Scientist: This site offers small hydrocarbon side chains and backbone groups on helices, a strand and loops, with a few charges among them. How does a nanobody cover the greasy parts while satisfying the polar ones? The target is an HTH cro/C1-type domain-containing protein from Alphaproteobacteria.

Target sequence: MLPVQCRMARVALNLGVRDLAVAAKVSTQTISRFERGDELKPSTIAAIRTALESAGVELIPENGGGPGVRLKKP

Starting nanobody: QVQLVESGGGLVQPGGSLRLSCAASGSTSGIILVGWYRQAPGEQRESVASMRMGGTEYYADSVKGRFTISRDNAKNTVALQMNSLKPEDTAVYYCHARKITSSGNEHYWGQGTQVTVSS

The two are predicted to dock like this:
Amino acid sequence: MLPVQCRMARVALNLGVRDLAVAAKVSTQTISRFERGDELKPSTIAAIRTALESAGVELIPENGGGPGVRLKKP
Amino acid sequence: QVQLVESGGGLVQPGGSLRLSCAASGSTSGIILVGWYRQAPGEQRESVASMRMGGTEYYADSVKGRFTISRDNAKNTVALQMNSLKPEDTAVYYCHARKITSSGNEHYWGQGTQVTVSS
Repeated sequence: MLPVQCRMARVALNLGVRDLAVAAKVSTQTISRFERGDELKPSTIAAIRTALESAGVELIPENGGGPGVRLKKP
Repeated sequence: QVQLVESGGGLVQPGGSLRLSCAASGSTSGIILVGWYRQAPGEQRESVASMRMGGTEYYADSVKGRFTISRDNAKNTVALQMNSLKPEDTAVYYCHARKITSSGNEHYWGQGTQVTVSS
């Protein structure tokens, strides 16, 4: 998961940094650091990704197009 | 921590209209989906209409073109306009919210409001 995909997913879900931090059990500073490109542990990135996916986002890898996100049907 | 209160149910003739309203209160930050479910006697509760907080709307096939979900962000209310009502729309209608939390996704339900469509 790329930093830009995290920000795209949050906006698609209408979540603030605090809302995602609560769901991922990390600090708001951790989310902000990730989204600005700071390195995080892979386990921390996985926790953030799991929170976003459980909220109804699909992460789209770069596969002939750029990386993206898609909202799952509810 | 989220309280949902429905209103607007009642008795109506086939072809009639009703408007349901749902007021949300409490800790509403982190809500990702709001909507309406219904349950008829002896049946499972089913989704009728829902809306993501970004405005994308979803409808059950049985209500498309007849029902419209809307939201008033200033008042934390969600409405369901039900037109061209049929006897098969008879059910208890529940307001629903899905919120992302540290425990995963939490679901909040109102107490329900009865809608009865009969001659």

Colleague: The structures and effects on binding here are all model predictions, with no assay behind them. Numbering is sequential along each chain, rather than following an antibody scheme.

Scientist: Take R52Q, in the binder's CDR2. R52 lies against the target's L71 and hydrogen-bonds to its K72 backbone.

Colleague: That is predicted to be damaging. No reliable pose emerges, perhaps because the shorter glutamine cannot both cover the leucine and reach the backbone.

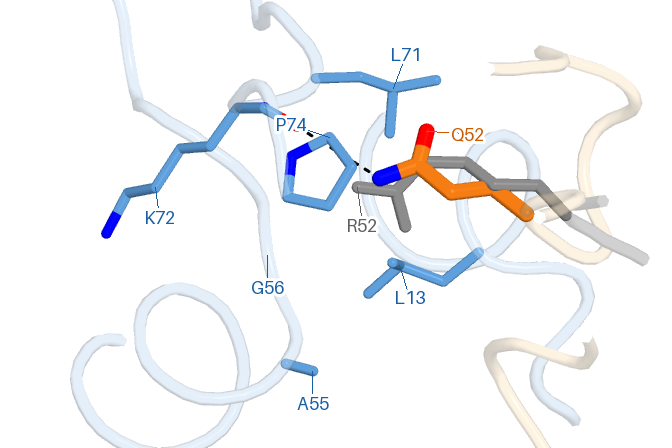
R52Q beside target L71 and K72, with the old side chain gray, the new one orange and target residues blue. In every panel, a dashed line is a polar contact in that particular model; the text goes by what most predictions agree on, which may be fewer bonds.

Scientist: What about T101I in CDR3? The threonine only grazes target V22 and A23.

Colleague: The prediction is that it is damaging. Isoleucine just brushes A23, and binder I100 gains contact with target A55. These contacts don't explain the loss.

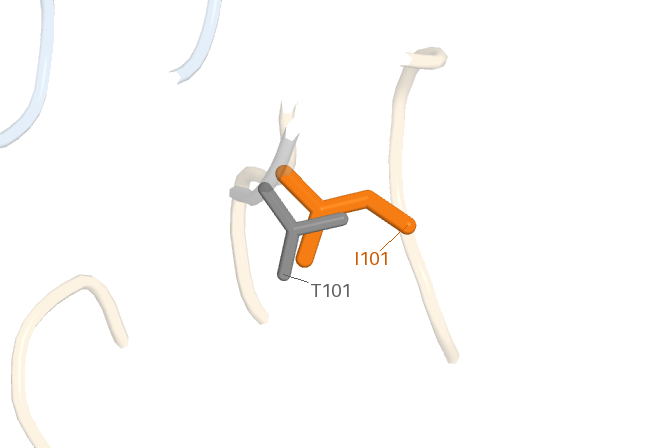
T101I, with no target residue near enough to draw.

Scientist: And G30I, T56G and S102A together? G30, in CDR1, skims target L15 and D19, T56 has no steady partner, and S102 rests on V22 and K25.

Colleague: They are predicted to be severely damaging, leaving no dependable pose. Exchanging glycines may alter loop shape, but no single replacement can be blamed.

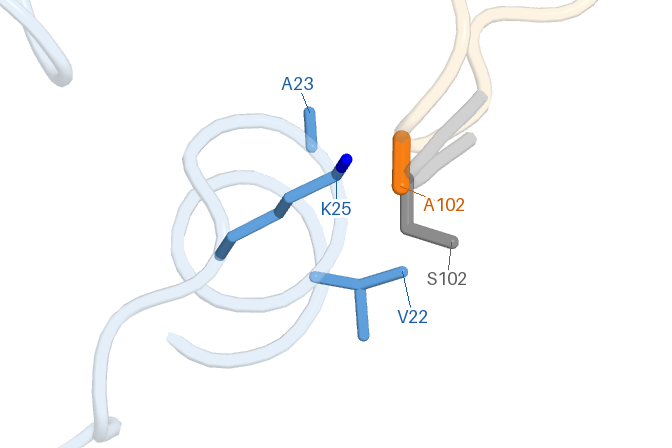
S102A near target V22, A23 and K25.

Scientist: Consider S29R, S50F and M53Y. S29 hydrogen-bonds to target D19, S50 lightly touches P74, and M53 lies against N14.

Colleague: This variant is predicted to be damaging, and its placement is uncertain. Arginine could in principle pair with D19, but three larger side chains may crowd the interface.

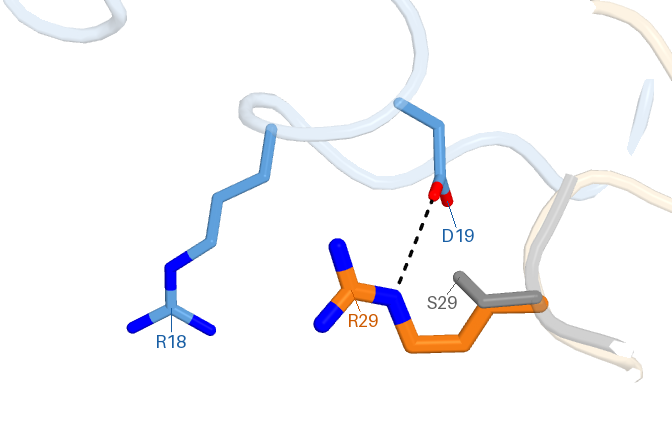
S29R near target R18 and D19.

Scientist: How about S50I, Y58L and N105S? S50 grazes target P74, Y58 sits on that proline, and N105 hydrogen-bonds to the S54 backbone.

Colleague: The set is predicted to be very damaging, with no settled pose. Losing a ring against proline or shortening a hydrogen-bonding side chain could each contribute.

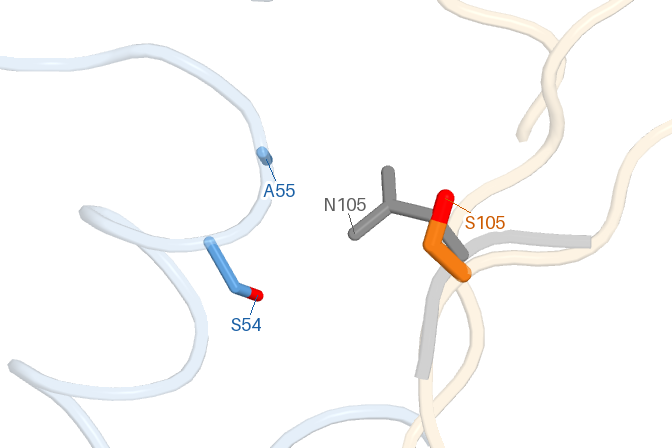
N105S near target S54 and A55, overlaid on the earlier pose.

Scientist: What does S50D do alone, at that light contact with target P74?

Colleague: By itself it is predicted to be strongly damaging. The binder finds no convincing placement, plausibly because a carboxylate beside proline loses water without gaining a partner.

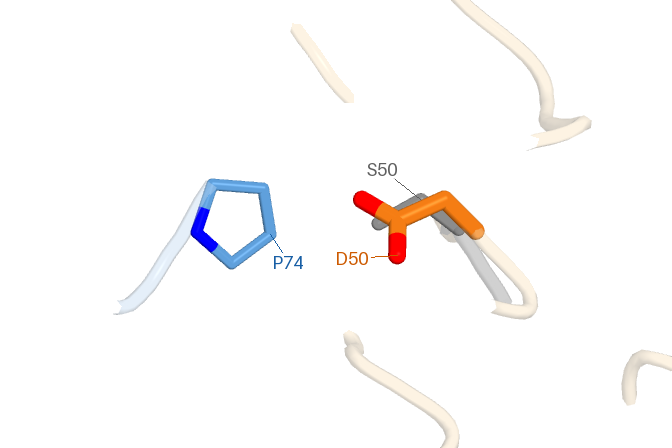
S50D near target P74, overlaid on the earlier pose.

Scientist: Take G30S, Y58T and S102T. The original residues skim target L15 and D19, cover P74, and meet V22 and K25, respectively.

Colleague: This combination is predicted to be highly damaging, with the pose unresolved. Removing the ring at 58 is again a suspect, though it isn't isolated.

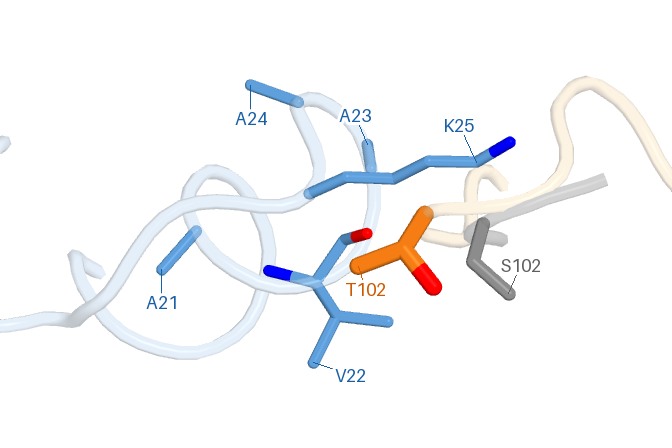
S102T near target V22, A23 and K25, overlaid on the earlier pose.

Scientist: And G30D alone, where glycine brushes target L15 and D19?

Colleague: It is predicted to be severely damaging. There is no trustworthy pose, but repulsion between the new aspartate and D19 is a reasonable inference.

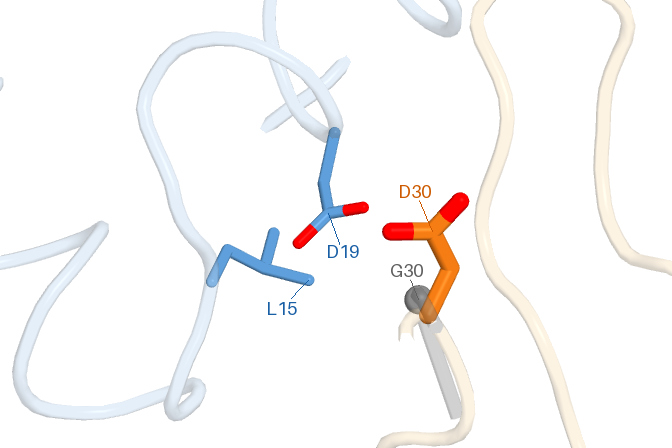
G30D near target L15 and D19, overlaid on the earlier pose.

Scientist: What about G30S, R52Y and T101G? G30 skims target L15 and D19, R52 meets L71 and the K72 backbone, and T101 grazes V22 and A23.

Colleague: Together they are predicted to be strongly advantageous, and this becomes the working design. S30 settles against D19, while G101 barely reaches A23. Y52 keeps the backbone bond and spans target L13, L71 and P74. Binder I32 moves from L15 to L13, S50 closes on P74, and G54 forms a backbone-to-backbone hydrogen bond with A12, although M53 loosens from N14. Tyrosine seems suited to a hydrophobic patch with a polar edge, but the credit belongs to the trio.

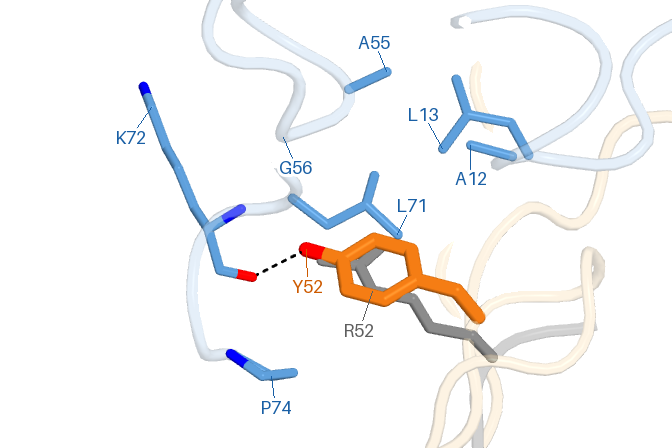
R52Y among target L13, L71, K72 and P74.

Scientist: On that working design, what does S102A do? The serine rests on target V22 and K25.

Colleague: It is predicted to be tolerated, with essentially no change, so serine stays. Alanine only brushes V22, A23 and K25, suggesting that the hydroxyl contributes little.

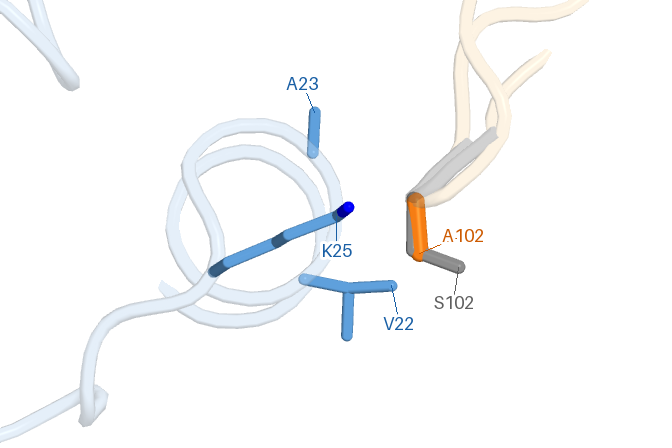
S102A beside target V22, A23 and K25.

Scientist: Consider I31L, I32M and Y58F. I31 grazes target L13, I32 contacts L13 and A55, and Y58 lies against K73 and P74.

Colleague: The variant is predicted to be very damaging. F58 keeps its partners, but L31 has none, and M32 trades L13 for L15. The binder also loses S30 against D19, Y52 against P74 and G54's bond to A12. Reshaping CDR1 may disturb both loops.

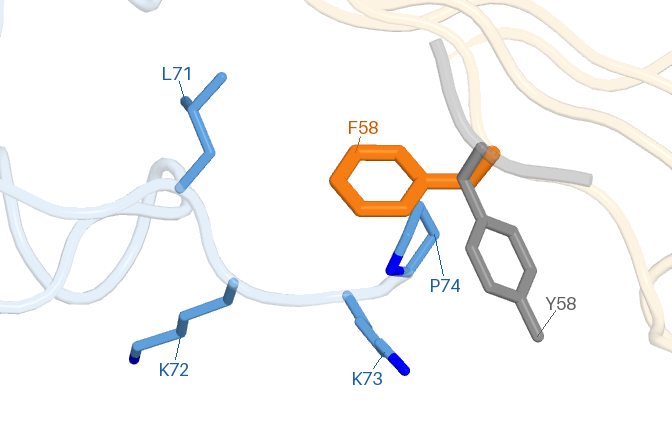
Y58F beside target K73 and P74.

Scientist: And Y52K, Y58R and S102N? Y52 covers target L13, L71 and P74 and bonds to K72, Y58 meets K73 and P74, and S102 meets V22 and K25.

Colleague: These are predicted to be heavily damaging, and no clear pose remains. Flexible cations probably substitute poorly for rings, especially near the target's lysines.

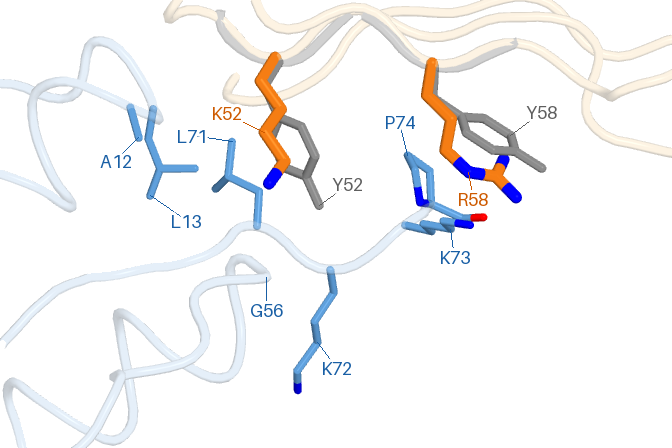
Y52K and Y58R near target L71, K72, K73 and P74, overlaid on the earlier pose.

Scientist: How about I32M, L33I and R98K? I32 contacts target L13 and A55, L33 contacts P74, and R98 hydrogen-bonds to the S54 and A55 backbones.

Colleague: They are predicted to be severely damaging. The pose shifts: M32 meets A23, A51, S54 and A55, I33 moves to A55, and K98 bonds only to S54. Binder Y52 and M53 find new partners, but the contacts of S30 with D19, G54 with A12 and T56 with L71 disappear. The new packing apparently cannot compensate.

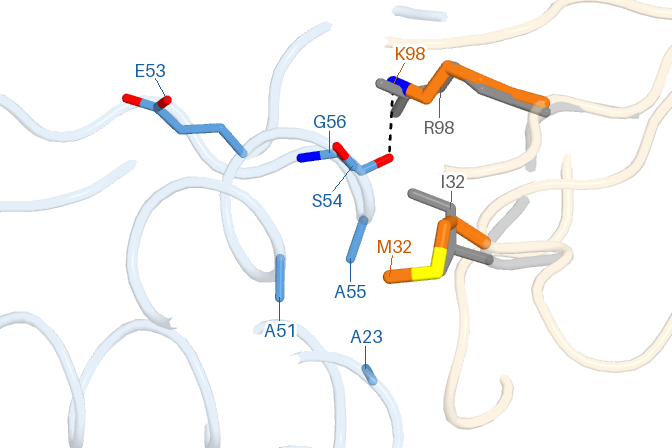
I32M and R98K near target A23, S54 and A55, with the old binder overlaid on the new pose.

Scientist: Take I32W, M53L and I100L. I32 sits on target L13 and A55, M53 skims A12, L13 and N14, and I100 covers L15, A23 and A55.

Colleague: This set is predicted to be very damaging, with no credible placement. Tryptophan may be too large for position 32, though its effect is not separated.

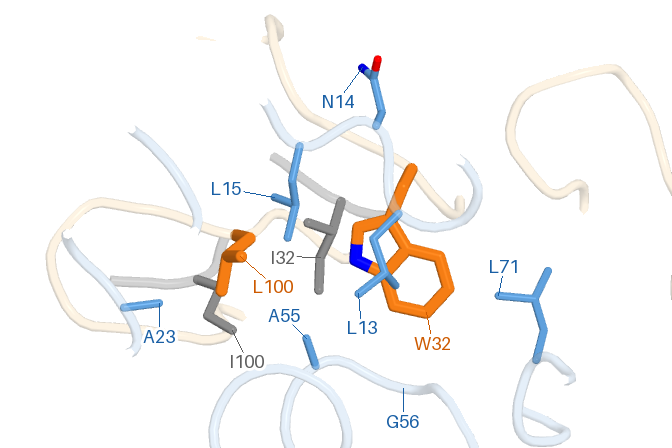
I100L and I32W near target L13, L15, A23 and A55.

Scientist: What about G54R? The glycine's backbone hydrogen-bonds to that of target A12.

Colleague: That replacement is predicted to be damaging. Arginine bonds to N14 and the V11 backbone and rests on A12 and N14, while binder M53 regains N14. Yet the original bond goes, as do S50 against P74, T56 against L71 and S102 against V22. Glycine probably allows a closer overall fit.

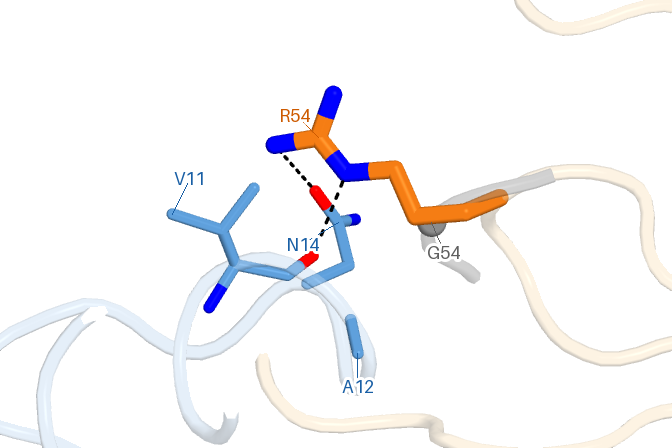
G54R beside target V11, A12 and N14.

Scientist: And Y58F alone, where tyrosine lies against target K73 and P74?

Colleague: It is predicted to be advantageous and joins the working design. Phenylalanine keeps both contacts, so the ring seems sufficient, and the hydroxyl may have been costly to shield from water. This also points toward the CDR1 replacements in the earlier variant containing Y58F.

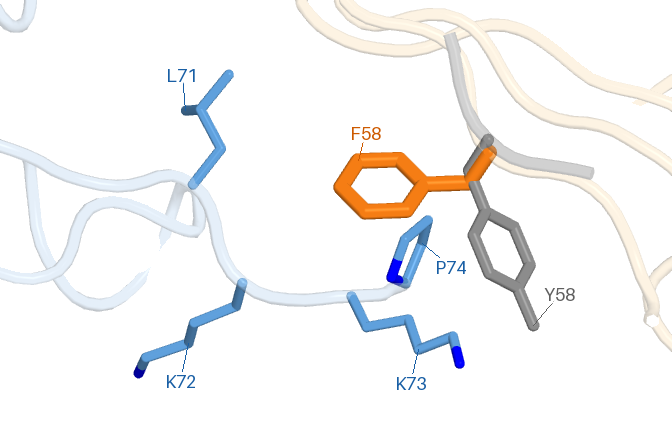
Y58F against target K73 and P74.

Scientist: Consider M53G, I100L and G101T. M53 skims target A12, L13 and N14, I100 covers L15, A23 and A55, and G101 grazes A23.

Colleague: The three are predicted to be advantageous, and all enter the working design. L100 keeps A23 and A55 but releases L15, while G53 and the restored T101 touch as lightly as their predecessors. The contacts don't explain the gain, though glycine might ease the CDR2 turn.

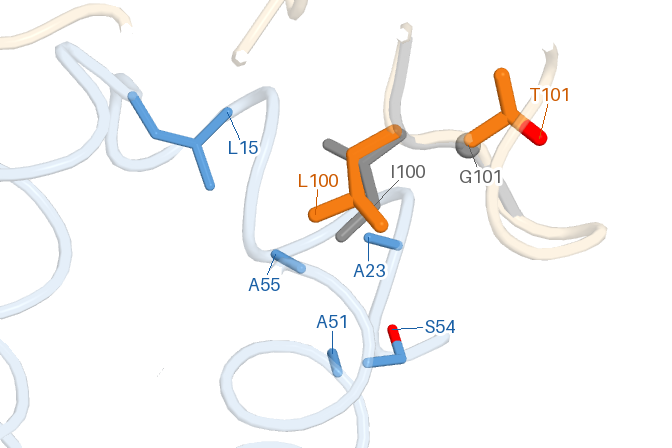
I100L and G101T near target L15, A23 and A55.

Scientist: How about I31P, L33F and S50Y? I31 brushes target L13, while L33 and S50 both meet P74.

Colleague: This variant is predicted to be highly damaging. Both new aromatic rings reach P74, and P31 has no steady partner. Binder I32 gains L15, but Y52 loses P74, S30 loses D19 and S102 loses V22. The rings may crowd out Y52, or proline may distort CDR1.

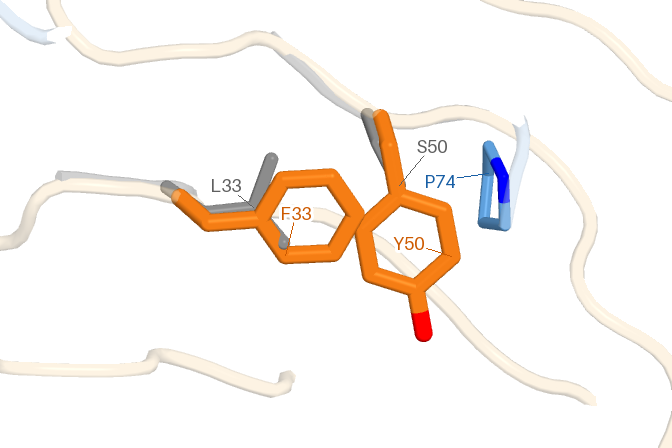
S50Y and L33F around target P74.

Scientist: And G53I? The glycine just skims target A12, L13 and N14.

Colleague: It is predicted to be strongly damaging. Isoleucine lodges against N14, binder I32 slips from L13 to L15, and both S30's contact with D19 and G54's bond to A12 vanish. A branched side chain probably keeps this turn from seating.

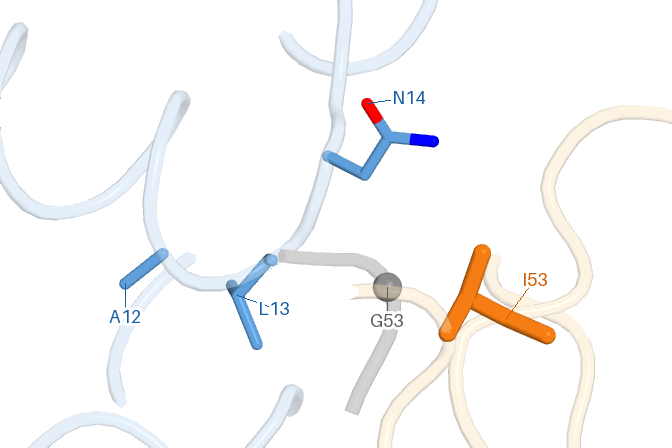
G53I beside target A12, L13 and N14.

Scientist: Which design comes out best overall?

Colleague: The working design with G30S, R52Y, M53G, Y58F and I100L. Its modelled interface is confident, and it is predicted to be a large improvement on the start.

Final nanobody: QVQLVESGGGLVQPGGSLRLSCAASGSTSSIILVGWYRQAPGEQRESVASMYGGGTEFYADSVKGRFTISRDNAKNTVALQMNSLKPEDTAVYYCHARKLTSSGNEHYWGQGTQVTVSS

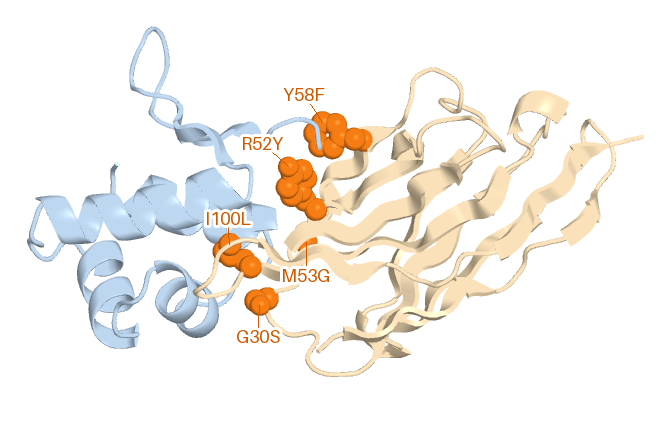
The final complex, with the target pale blue, the binder pale orange and side chains that differ from the start as orange spheres.

Scientist: So what does this target want from a binder?

Colleague: The predictions favor aromatic rings at binder positions 52 and 58: tyrosine spanning target L13, L71 and P74 while bonding to the K72 backbone, and phenylalanine against K73 and P74. Binder L33, T56 and a small, neutral S50 complete that patch. Medium aliphatic side chains at 32 and 100 cover target L13, A23 and A55, and glycines at 53 and 54 appear to let the backbone meet A12.

On the polar side, the favored design keeps serines at 29 and 30 by target D19, with R98 and N105 bonding to the A55 and S54 backbones. Position 102 accepts serine or alanine. The predictions argue against aspartate at 30 or 50, glutamine at 52, isoleucine at 53 or 101 and arginine at 54, and more tentatively against extra bulk at 32 or around P74. A new contact is seldom worth displacing those already in place.